How does a binder grip a surface where greasy side chains lie among polar groups and exposed backbone? It must cover the greasy parts without stranding a hydrogen-bond partner. That was the problem posed by this site on LolB, an outer-membrane lipoprotein of Pseudomonadota, and the binder was a nanobody. All structures and binding outcomes here came from computational prediction, not from measurement.

The target sequence: MSVRVESDRAETPPQAFAAGFELTGNAQTGELTLYTPLGTTAAALSWSAQTALMRTNGDVRSFASLDALIEQAVGTEIPVAALFAWLAGDDMRAAGWSADLSQRADGRLTARRTEPPPITELRLVLEK

The starting nanobody: QVQLVESGGGLVQAGGSLKVSCAASGRTFSFYGMAWFRQAPGKEREFVSGINTFGETKYADSVKGRFTISRDNTKNTVSLQMDSLKPEDTAVYYCAAGKGLGNYAPGPSSYDYWGQGTQVTVSS

Computed backbone of the complex, before any changes:
């Protein structure tokens, strides 16, 4: 998983980070584990109808929603309902976002937000 | 709500060393990417170094090999060890925290919370 936030100023470098991940479940209940470059667990996210939790560095924190949980992890707002739909092959609308599902059979998903600025790009590479 | 307080600034001779530290309230920085920025009089605030929650680090070219960023999740602190100091390093040094577990971005817009700053002065 990687997230890239581009700058609309030439002198300000773009933001980017990448992590290995495991994702199970759906938008209503599930788990997301993020891995360090060394392959150890960096963060463990879990959610249900009543909870949204992040575990990292020996600390646990709850969040008001899955969207807030994912924003804390990624650093920008992600349309989580649309993300799960795109992963399932559904071309769901998310305002200001476009998804490229053309390489989904190869396990690749790319989504971009062009409105509002700055341009944000989300890339997932999945294993079968 | 994150509150950040810098300390450890002061006057040092060129070629000397200094360590600045930033304390976060509670355990809040465990979930945040952290960075040091600096601002000299009449200049824009510039990126010095960042460290994400994974422990990955980034440095401005002007400080690579001289400065070392570290974080201590037990003490809720981020520190910047500054060696081989030059007069050009004279500035107010700011600690910053931002969302994103992988965040160590060089842009100030990537950080939501800022400390008050600590003065570092390097004399020739």
């Amino acid at each position: 998983m990687s997230v890239r936030v581009e700058s609309d100023r030439a002198e300000t470098p773009p933001q980017a980070f990448a992590a290995g991940f495991e994702l199970t479940g759906n938008a209503q209940t599930g788990e997301l584990t993020l891995y360090t470059p060394l392959g150890t667990t960096a963060a463990a996210l879990s959610w249900s109808a009543q909870t949204a939790l992040m575990r990292t560095n020996g600390d646990v924190r709850s969040f008001a929603s899955l969207d807030a949980l994912i924003e804390q992890a990624v650093g920008t707002e992600i349309p989580v309902a649309a993300l799960f739909a795109w992963l399932a092959g559904d071309d769901m609308r998310a305002a200001g976002w476009s998804a490229d599902l053309s390489q989904r059979a190869d396990g690749r998903l790319t989504a971009r937000r062009t409105e509002p600025p700055p341009i944000t790009e989300l890339r997932l590479v999945l294993e079968k | 709500q994150v509150q950040l307080v810098e300390s450890g600034g002061g006057l040092v001779q060129a070629g000397g060393s200094l360590k600045v530290s930033c304390a976060a309230s509670g355990r809040t920085f465990s979930f945040y990417g952290m960075a040091w920025f600096r601002q000299a009089p009449g200049k824009e605030r510039e990126f010095v170094s960042g460290i994400n929650t994974f422990g990955e680090t980034k440095y401005a070219d002007s400080v690579k090999g001289r400065f070392t960023i570290s974080r201590d999740n037990t003490k809720n602190t981020v520190s910047l060890q500054m060696d081989s100091l030059k007069p050009e390093d004279t500035a107010v040094y700011y600690c910053a925290a931002g969302k994103g577990l992988g965040n160590y971005a060089p842009g100030p817009s990537s950080y939501d919370y800022w400390g008050q700053g600590t003065q570092v002065t390097v004399s020739s």

Numbering ran sequentially along each chain, without an antibody scheme. At the start, the binder's CDR1 loop lay against the target's strand residues Met54 to Arg61, CDR2 touched the target's Ala42, and CDR3 met its helical stretch from Glu71 to Ala73. A script chose the mutations, always in the binder, and each step was made from the running best and compared with it.

## Step 1

Phenylalanine 31 to histidine, glycine 100 to leucine and leucine 101 to phenylalanine had a strongly negative predicted effect. No reliable complex emerged. Phe31 in CDR1 had covered the target's Met54, Thr56, Asp59, Val60 and Arg61, while Gly100 and Leu101 in CDR3 had made backbone hydrogen bonds with its Gln72 and Ala73. Any of the three mutations could have been responsible.

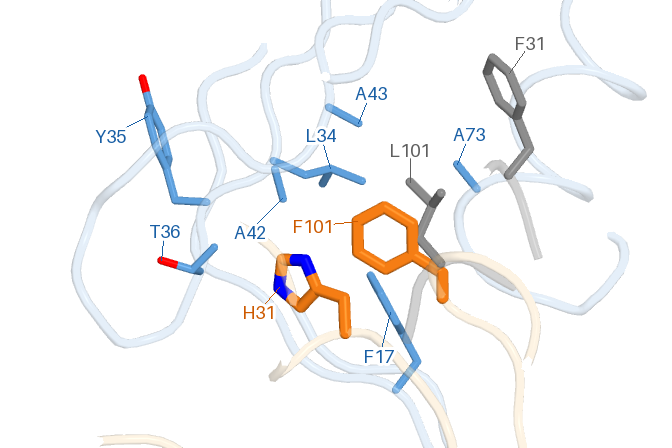
Leucine 101 to phenylalanine and phenylalanine 31 to histidine near the target's Phe17, Leu34 and Ala73, with old side chains gray, new ones orange and target residues blue. Only one of the repeated predictions is pictured each time, with dashes for its possible hydrogen bonds; the description keeps to bonds found in a majority of the models.

## Step 2

For arginine 27 to tryptophan, tyrosine 32 to asparagine and glycine 100 to asparagine, the predicted effect was sharply negative. The binder's placement became uncertain. Tryptophan could not replace Arg27's salt bridge to the target's Asp59, and asparagine offered less surface than Tyr32 had laid against the target's Gln72.

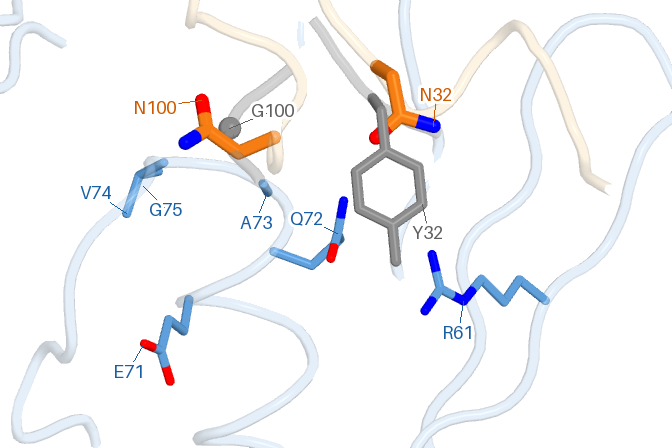
Glycine 100 and tyrosine 32, each to asparagine, near the target's Glu71, Gln72 and Ala73.

## Step 3

Leucine 101 to valine, alanine 105 to serine and glycine 107 to serine, all in CDR3, had a positive predicted effect. Val101 kept the backbone bond to the target's Ala73 and traded contact with its Met54 for its Phe17. The new serines hydrogen-bonded to the target's Gln15 and Thr12, respectively, so small hydroxyls plausibly suited this polar edge. This became the running best.

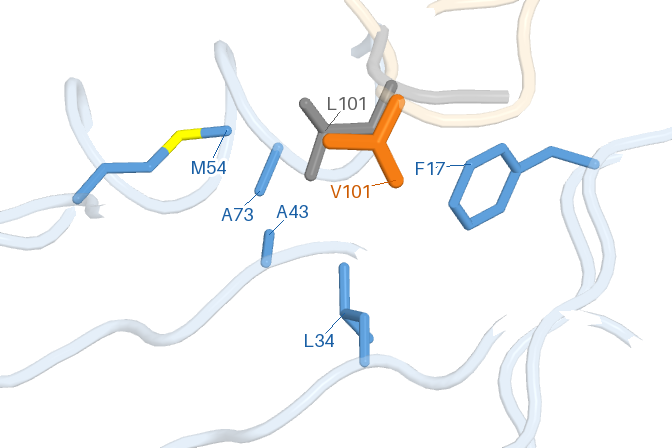
Leucine 101 to valine among the target's Phe17, Met54 and Ala73.

## Step 4

With glycine 100 to leucine, serine 105 to isoleucine and serine 110 to alanine, the predicted effect was heavily negative. No dependable model formed. Isoleucine could not supply Ser105's hydrogen bond to the target's Gln15, and a side chain at 100 may have crowded the close backbone approach to its Gln72.

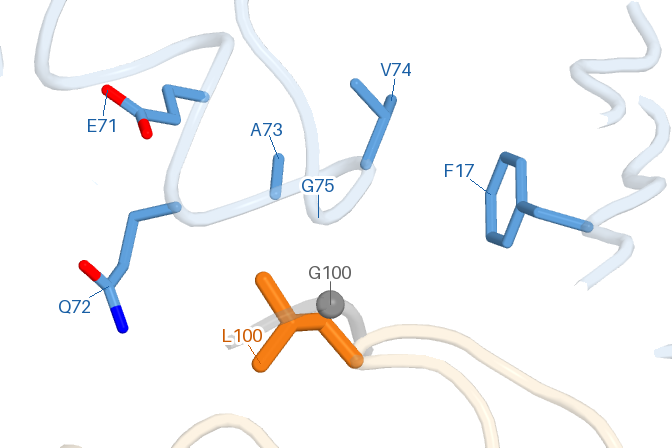
Glycine 100 to leucine beside the target's Glu71 to Gly75.

## Step 5

Next came valine 101 to alanine, proline 106 to alanine and serine 109 to proline, and the predicted effect was strongly negative. The binding arrangement was left unresolved. Alanine offered less to the target's Phe17 than valine had. The other two positions had only grazed the target, but moving a proline could have reshaped CDR3.

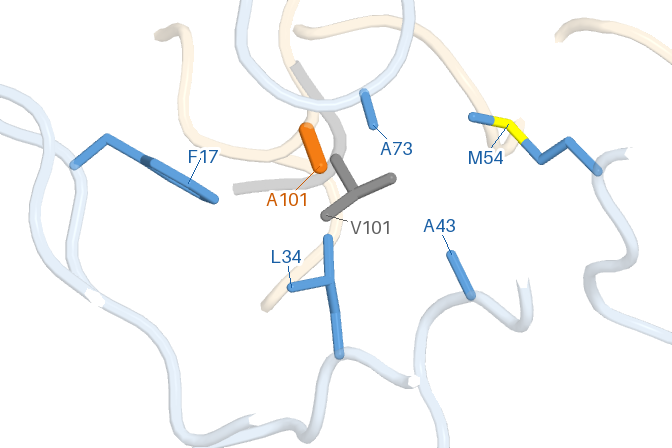
Valine 101 to alanine near the target's Phe17 and Ala73.

## Step 6

Tyrosine 32 to tryptophan, phenylalanine 54 to leucine and glycine 102 to phenylalanine had a strongly positive predicted effect. Gly102 in CDR3 had scarcely reached the target's Phe17, whereas the new ring nestled against its Phe17, Ala19, Leu34 and Ala42. Covering that hydrophobic patch was the likeliest explanation, though it was not tested alone. Trp32 still rested on the target's Gln72, and Leu54 kept contact with its Thr36 and Ala42 but not Pro37. The binder's Glu44 also gained a salt bridge to the target's Arg9. All three mutations joined the running best.

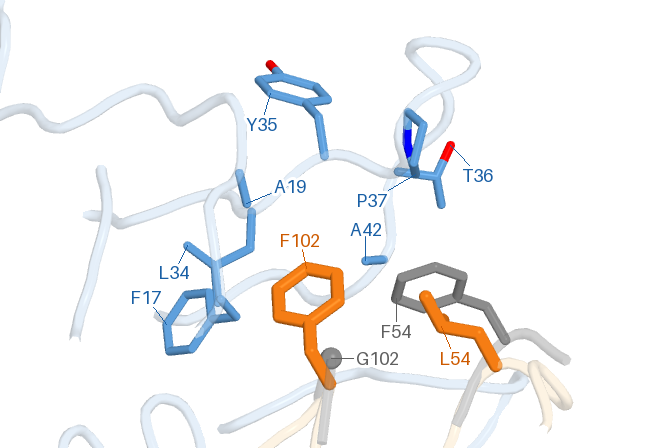
Glycine 102 to phenylalanine and phenylalanine 54 to leucine by the target's Phe17, Ala19, Leu34 and Ala42.

## Step 7

The predicted effect of serine 30 to threonine, phenylalanine 31 to glutamine and lysine 99 to tyrosine was severely negative. No trustworthy complex remained to inspect. Ser30 had hydrogen-bonded to the target's Asn57 and Asp59, and Lys99 had lain along its Glu71, Gln72 and Gly75. Polar glutamine was probably a poor substitute for Phe31's broad ring.

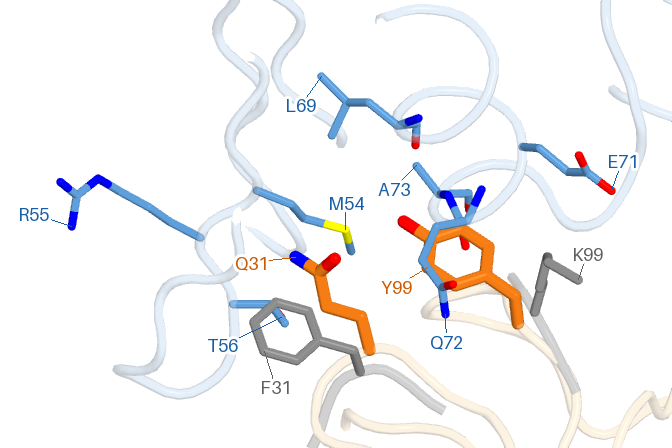
Lysine 99 to tyrosine and phenylalanine 31 to glutamine, overlaid on the earlier pose, near the target's Met54, Glu71 and Gln72.

## Step 8

Glycine 33 to alanine, lysine 58 to asparagine and tyrosine 104 to leucine produced a positive predicted effect. These positions, one in each CDR, made no lasting target contact before or after, and the binder's Ser107 stopped packing against the target's Gln15. The contacts did not explain the gain, which may have involved loop shape. This variant became the running best.

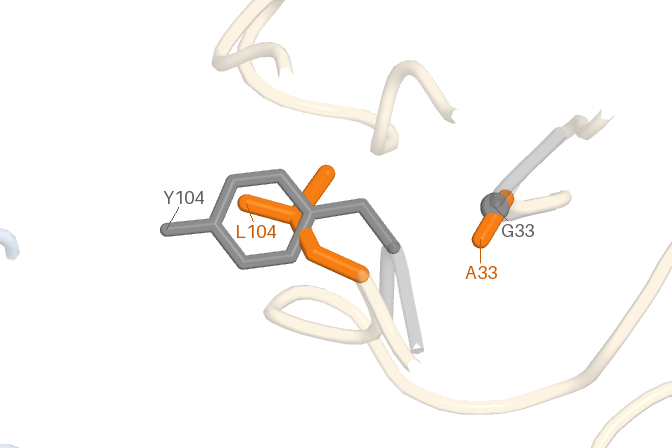
Glycine 33 to alanine and tyrosine 104 to leucine, with no target residue near enough to draw.

## Step 9

For threonine 53 to leucine, leucine 54 to serine and proline 108 to serine, the predicted effect was about neutral. Position 53 in CDR2 bonded to the target's Asn57 through its backbone, which leucine preserved. Ser54 loosened contact with the target's Ala42, while the binder's Val101 gained its Leu34 and Ala43, perhaps compensating. The running best stayed.

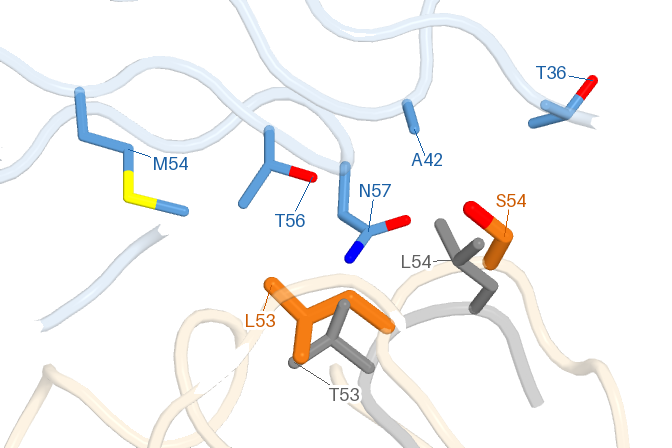
Threonine 53 to leucine and leucine 54 to serine near the target's Ala42 and Asn57.

## Step 10

Threonine 53 to tyrosine, serine 105 to glycine and proline 106 to glycine gave a negative predicted effect. Tyr53 added packing on the target's Met54 and hydrogen bonding to its Gln72, but the binder's Trp32 lost hold of that glutamine. The glycines gave up packing on the target's Gln15 and Pro13 and may have made CDR3 too flexible.

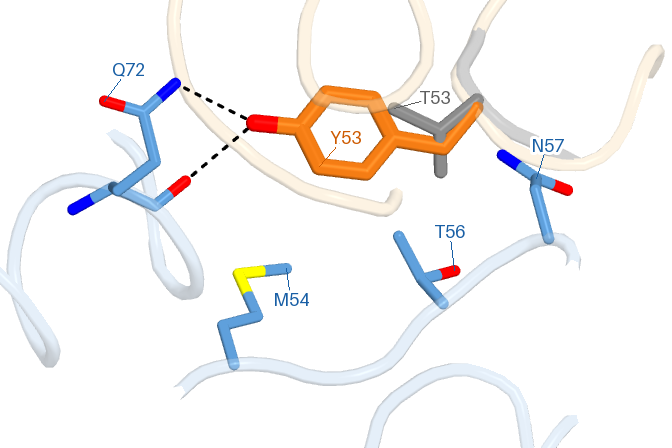
Threonine 53 to tyrosine by the target's Met54, Asn57 and Gln72.

## Step 11

After phenylalanine 31 to valine, phenylalanine 102 to tyrosine and serine 105 to aspartate, the predicted effect was negative. Val31 still reached the target's Met54 and Arg61 but no longer its Thr56, Asp59 or Val60. Tyr102 and Asp105 kept their packing and added hydrogen bonds to the target's Tyr35 backbone and Gln15, respectively, so the smaller side chain at 31 was the leading suspect.

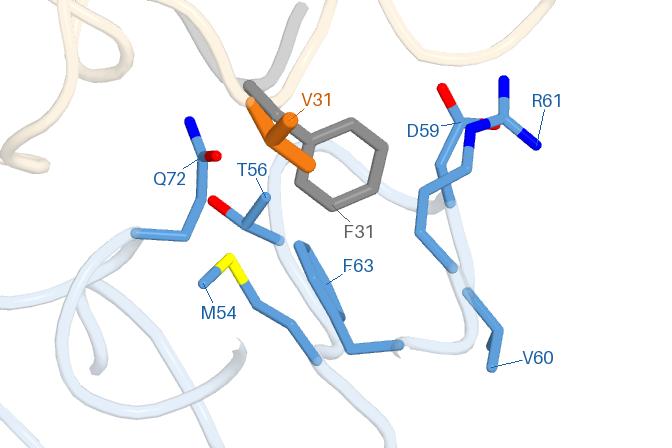
Phenylalanine 31 to valine against the target's Met54, Thr56, Val60 and Arg61.

## Step 12

Threonine 53 to valine, serine 107 to arginine and serine 110 to threonine were neutral in predicted effect, leaving the running best unchanged. Val53 added contact with the target's Thr56, and Arg107 reached its Val5 backbone, Thr12 and Gln15. Position 110 traded a hydrogen bond to that glutamine for packing. Extra contacts along this edge apparently bought little.

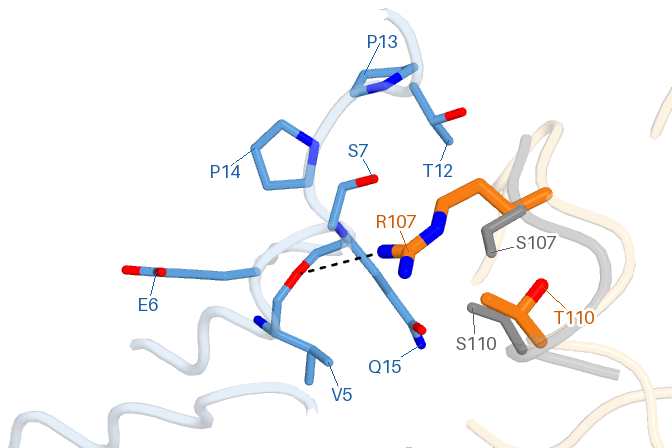
Serine 107 to arginine and serine 110 to threonine near the target's Val5, Thr12 and Gln15.

## Step 13

Glycine 100 to tyrosine, phenylalanine 102 to threonine and proline 108 to leucine had a large negative predicted effect. The complex could not be modelled with confidence. Threonine was probably too small and polar for the target's patch around Phe17, and tyrosine added bulk where Gly100 had approached its Gln72.

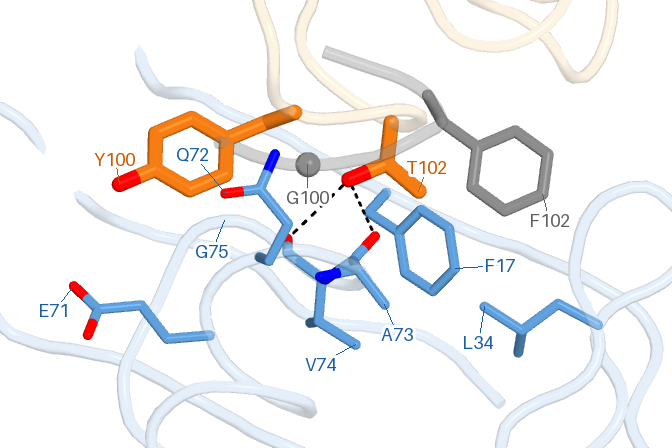
Phenylalanine 102 to threonine and glycine 100 to tyrosine near the target's Phe17, Leu34 and Gln72.

## Step 14

With serine 30 to methionine, leucine 54 to proline and glycine 100 to glutamate, the predicted effect was deeply negative. No convincing pose was found. Methionine lacked Ser30's hydroxyl for the target's Asp59, proline may have distorted CDR2, and glutamate brought a like charge toward the target's Glu71.

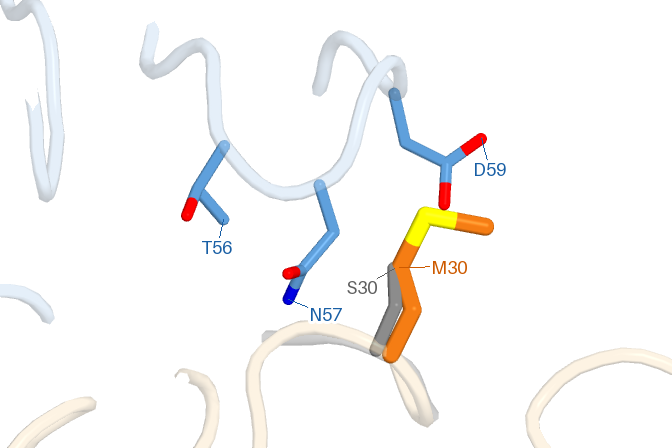
Serine 30 to methionine, overlaid on the earlier pose, beside the target's Thr56, Asn57 and Asp59.

## Step 15

Serine 30 to glycine, phenylalanine 31 to alanine and leucine 54 to serine had a strongly negative predicted effect. Gly30 lost the bonds to the target's Asn57 and Asp59, bonding to its Thr56 instead. Ala31 held only the target's Gln72, abandoning the strand surface. Since Ser54 had been tolerated in step 9, the CDR1 losses were the likelier cause.

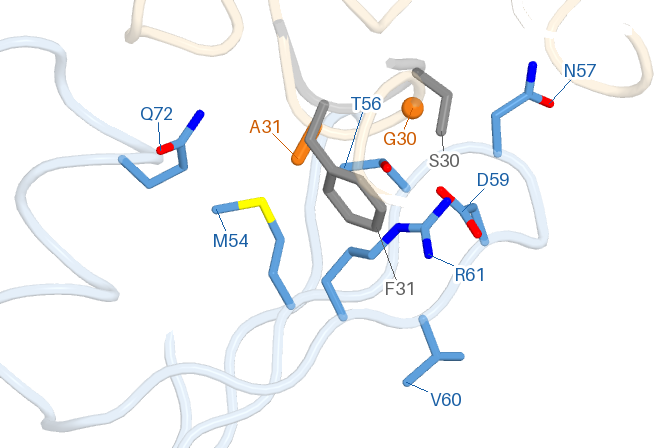
Phenylalanine 31 to alanine and serine 30 to glycine facing the target's Met54, Asn57, Asp59 and Arg61.

## Step 16

The predicted effect of threonine 28 to serine, threonine 53 to asparagine and serine 107 to tyrosine was negative. Ser28 and Asn53 preserved the contacts with the target's Arg61 and Asn57. Tyr107 spread over the target's Thr12, Pro13 and Gln15, while the binder's Pro106 lost Pro13. The ring may have displaced its neighbor, but the contacts gave no clear cause.

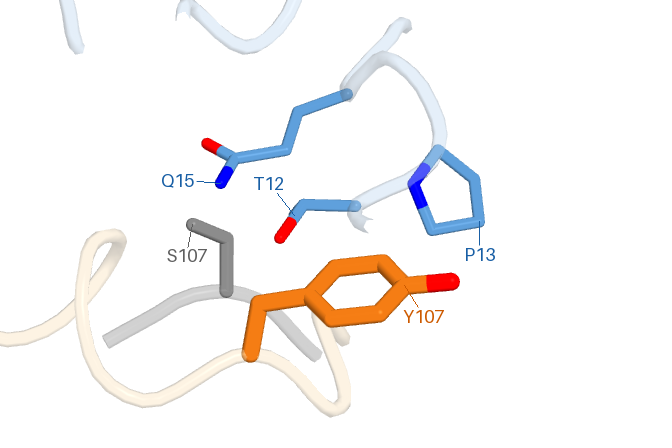
Serine 107 to tyrosine against the target's Thr12, Pro13 and Gln15.

## Step 17

Phenylalanine 102 to tyrosine, proline 106 to arginine and serine 110 to aspartate came out neutral in predicted effect, and the running best stood. Tyr102 covered the same hydrophobic patch and again bonded to the target's Tyr35 backbone, suggesting that either ring would serve. Arg106 kept contact with the target's Pro13, and Asp110 packed against its Gln15 without the former hydrogen bond.

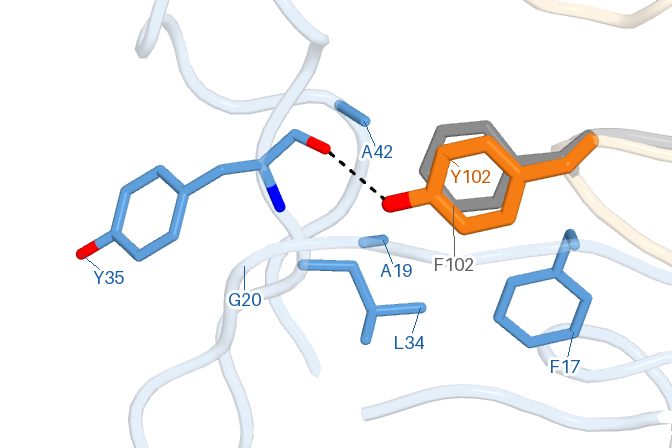
Phenylalanine 102 to tyrosine among the target's Phe17, Ala19, Leu34 and Tyr35.

## Step 18

For phenylalanine 31 to glutamine, tryptophan 32 to threonine and glycine 100 to tyrosine, the predicted effect was strongly negative. The binder found no reliable placement. All three original residues had touched the target's Gln72, so removing two rings and adding bulk at 100 plausibly disrupted that shared anchor.

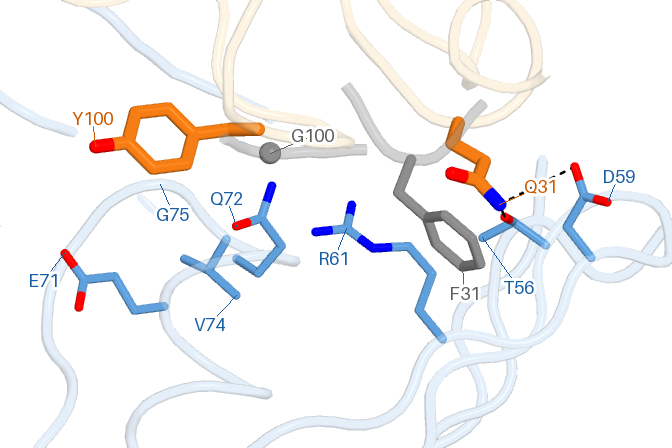
Phenylalanine 31 to glutamine and glycine 100 to tyrosine near the target's Thr56, Arg61 and Gln72.

## What the target asked for

The overall best came from step 8 and carried the mutations of steps 3, 6 and 8. Its interface was confidently modelled, and its predicted binding was far better than the start's.

Its sequence: QVQLVESGGGLVQAGGSLKVSCAASGRTFSFWAMAWFRQAPGKEREFVSGINTLGETNYADSVKGRFTISRDNTKNTVSLQMDSLKPEDTAVYYCAAGKGVFNLSPSPSSYDYWGQGTQVTVSS

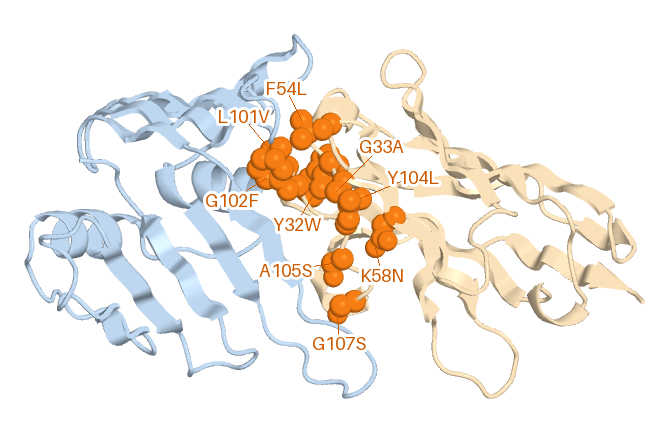
The final complex, with the target pale blue, the binder pale orange and side chains that differ from the start as orange spheres.

Because mutations came in threes, lessons about single positions remained inferences. The predictions favored two aromatic anchors on the binder: Phe31 across the target's strand surface from Met54 to Arg61, and phenylalanine or tyrosine at 102 on its patch around Phe17 and Leu34. They also favored Gly100 and Val101 pairing with the backbone of the target's Gln72 and Ala73, supported by an aromatic ring at 32, Lys99 beside the target's Glu71 and Ser30 bonding to its Asn57 and Asp59.

The binder's positions 53, 54, 106, 107 and 110 accepted some substitutions, but added contacts alone did not guarantee a predicted gain. What the predictions argued against was a smaller or more polar residue at 31, loss of the ring at 102, replacement of Ser30, and any of the side chains tried at 100.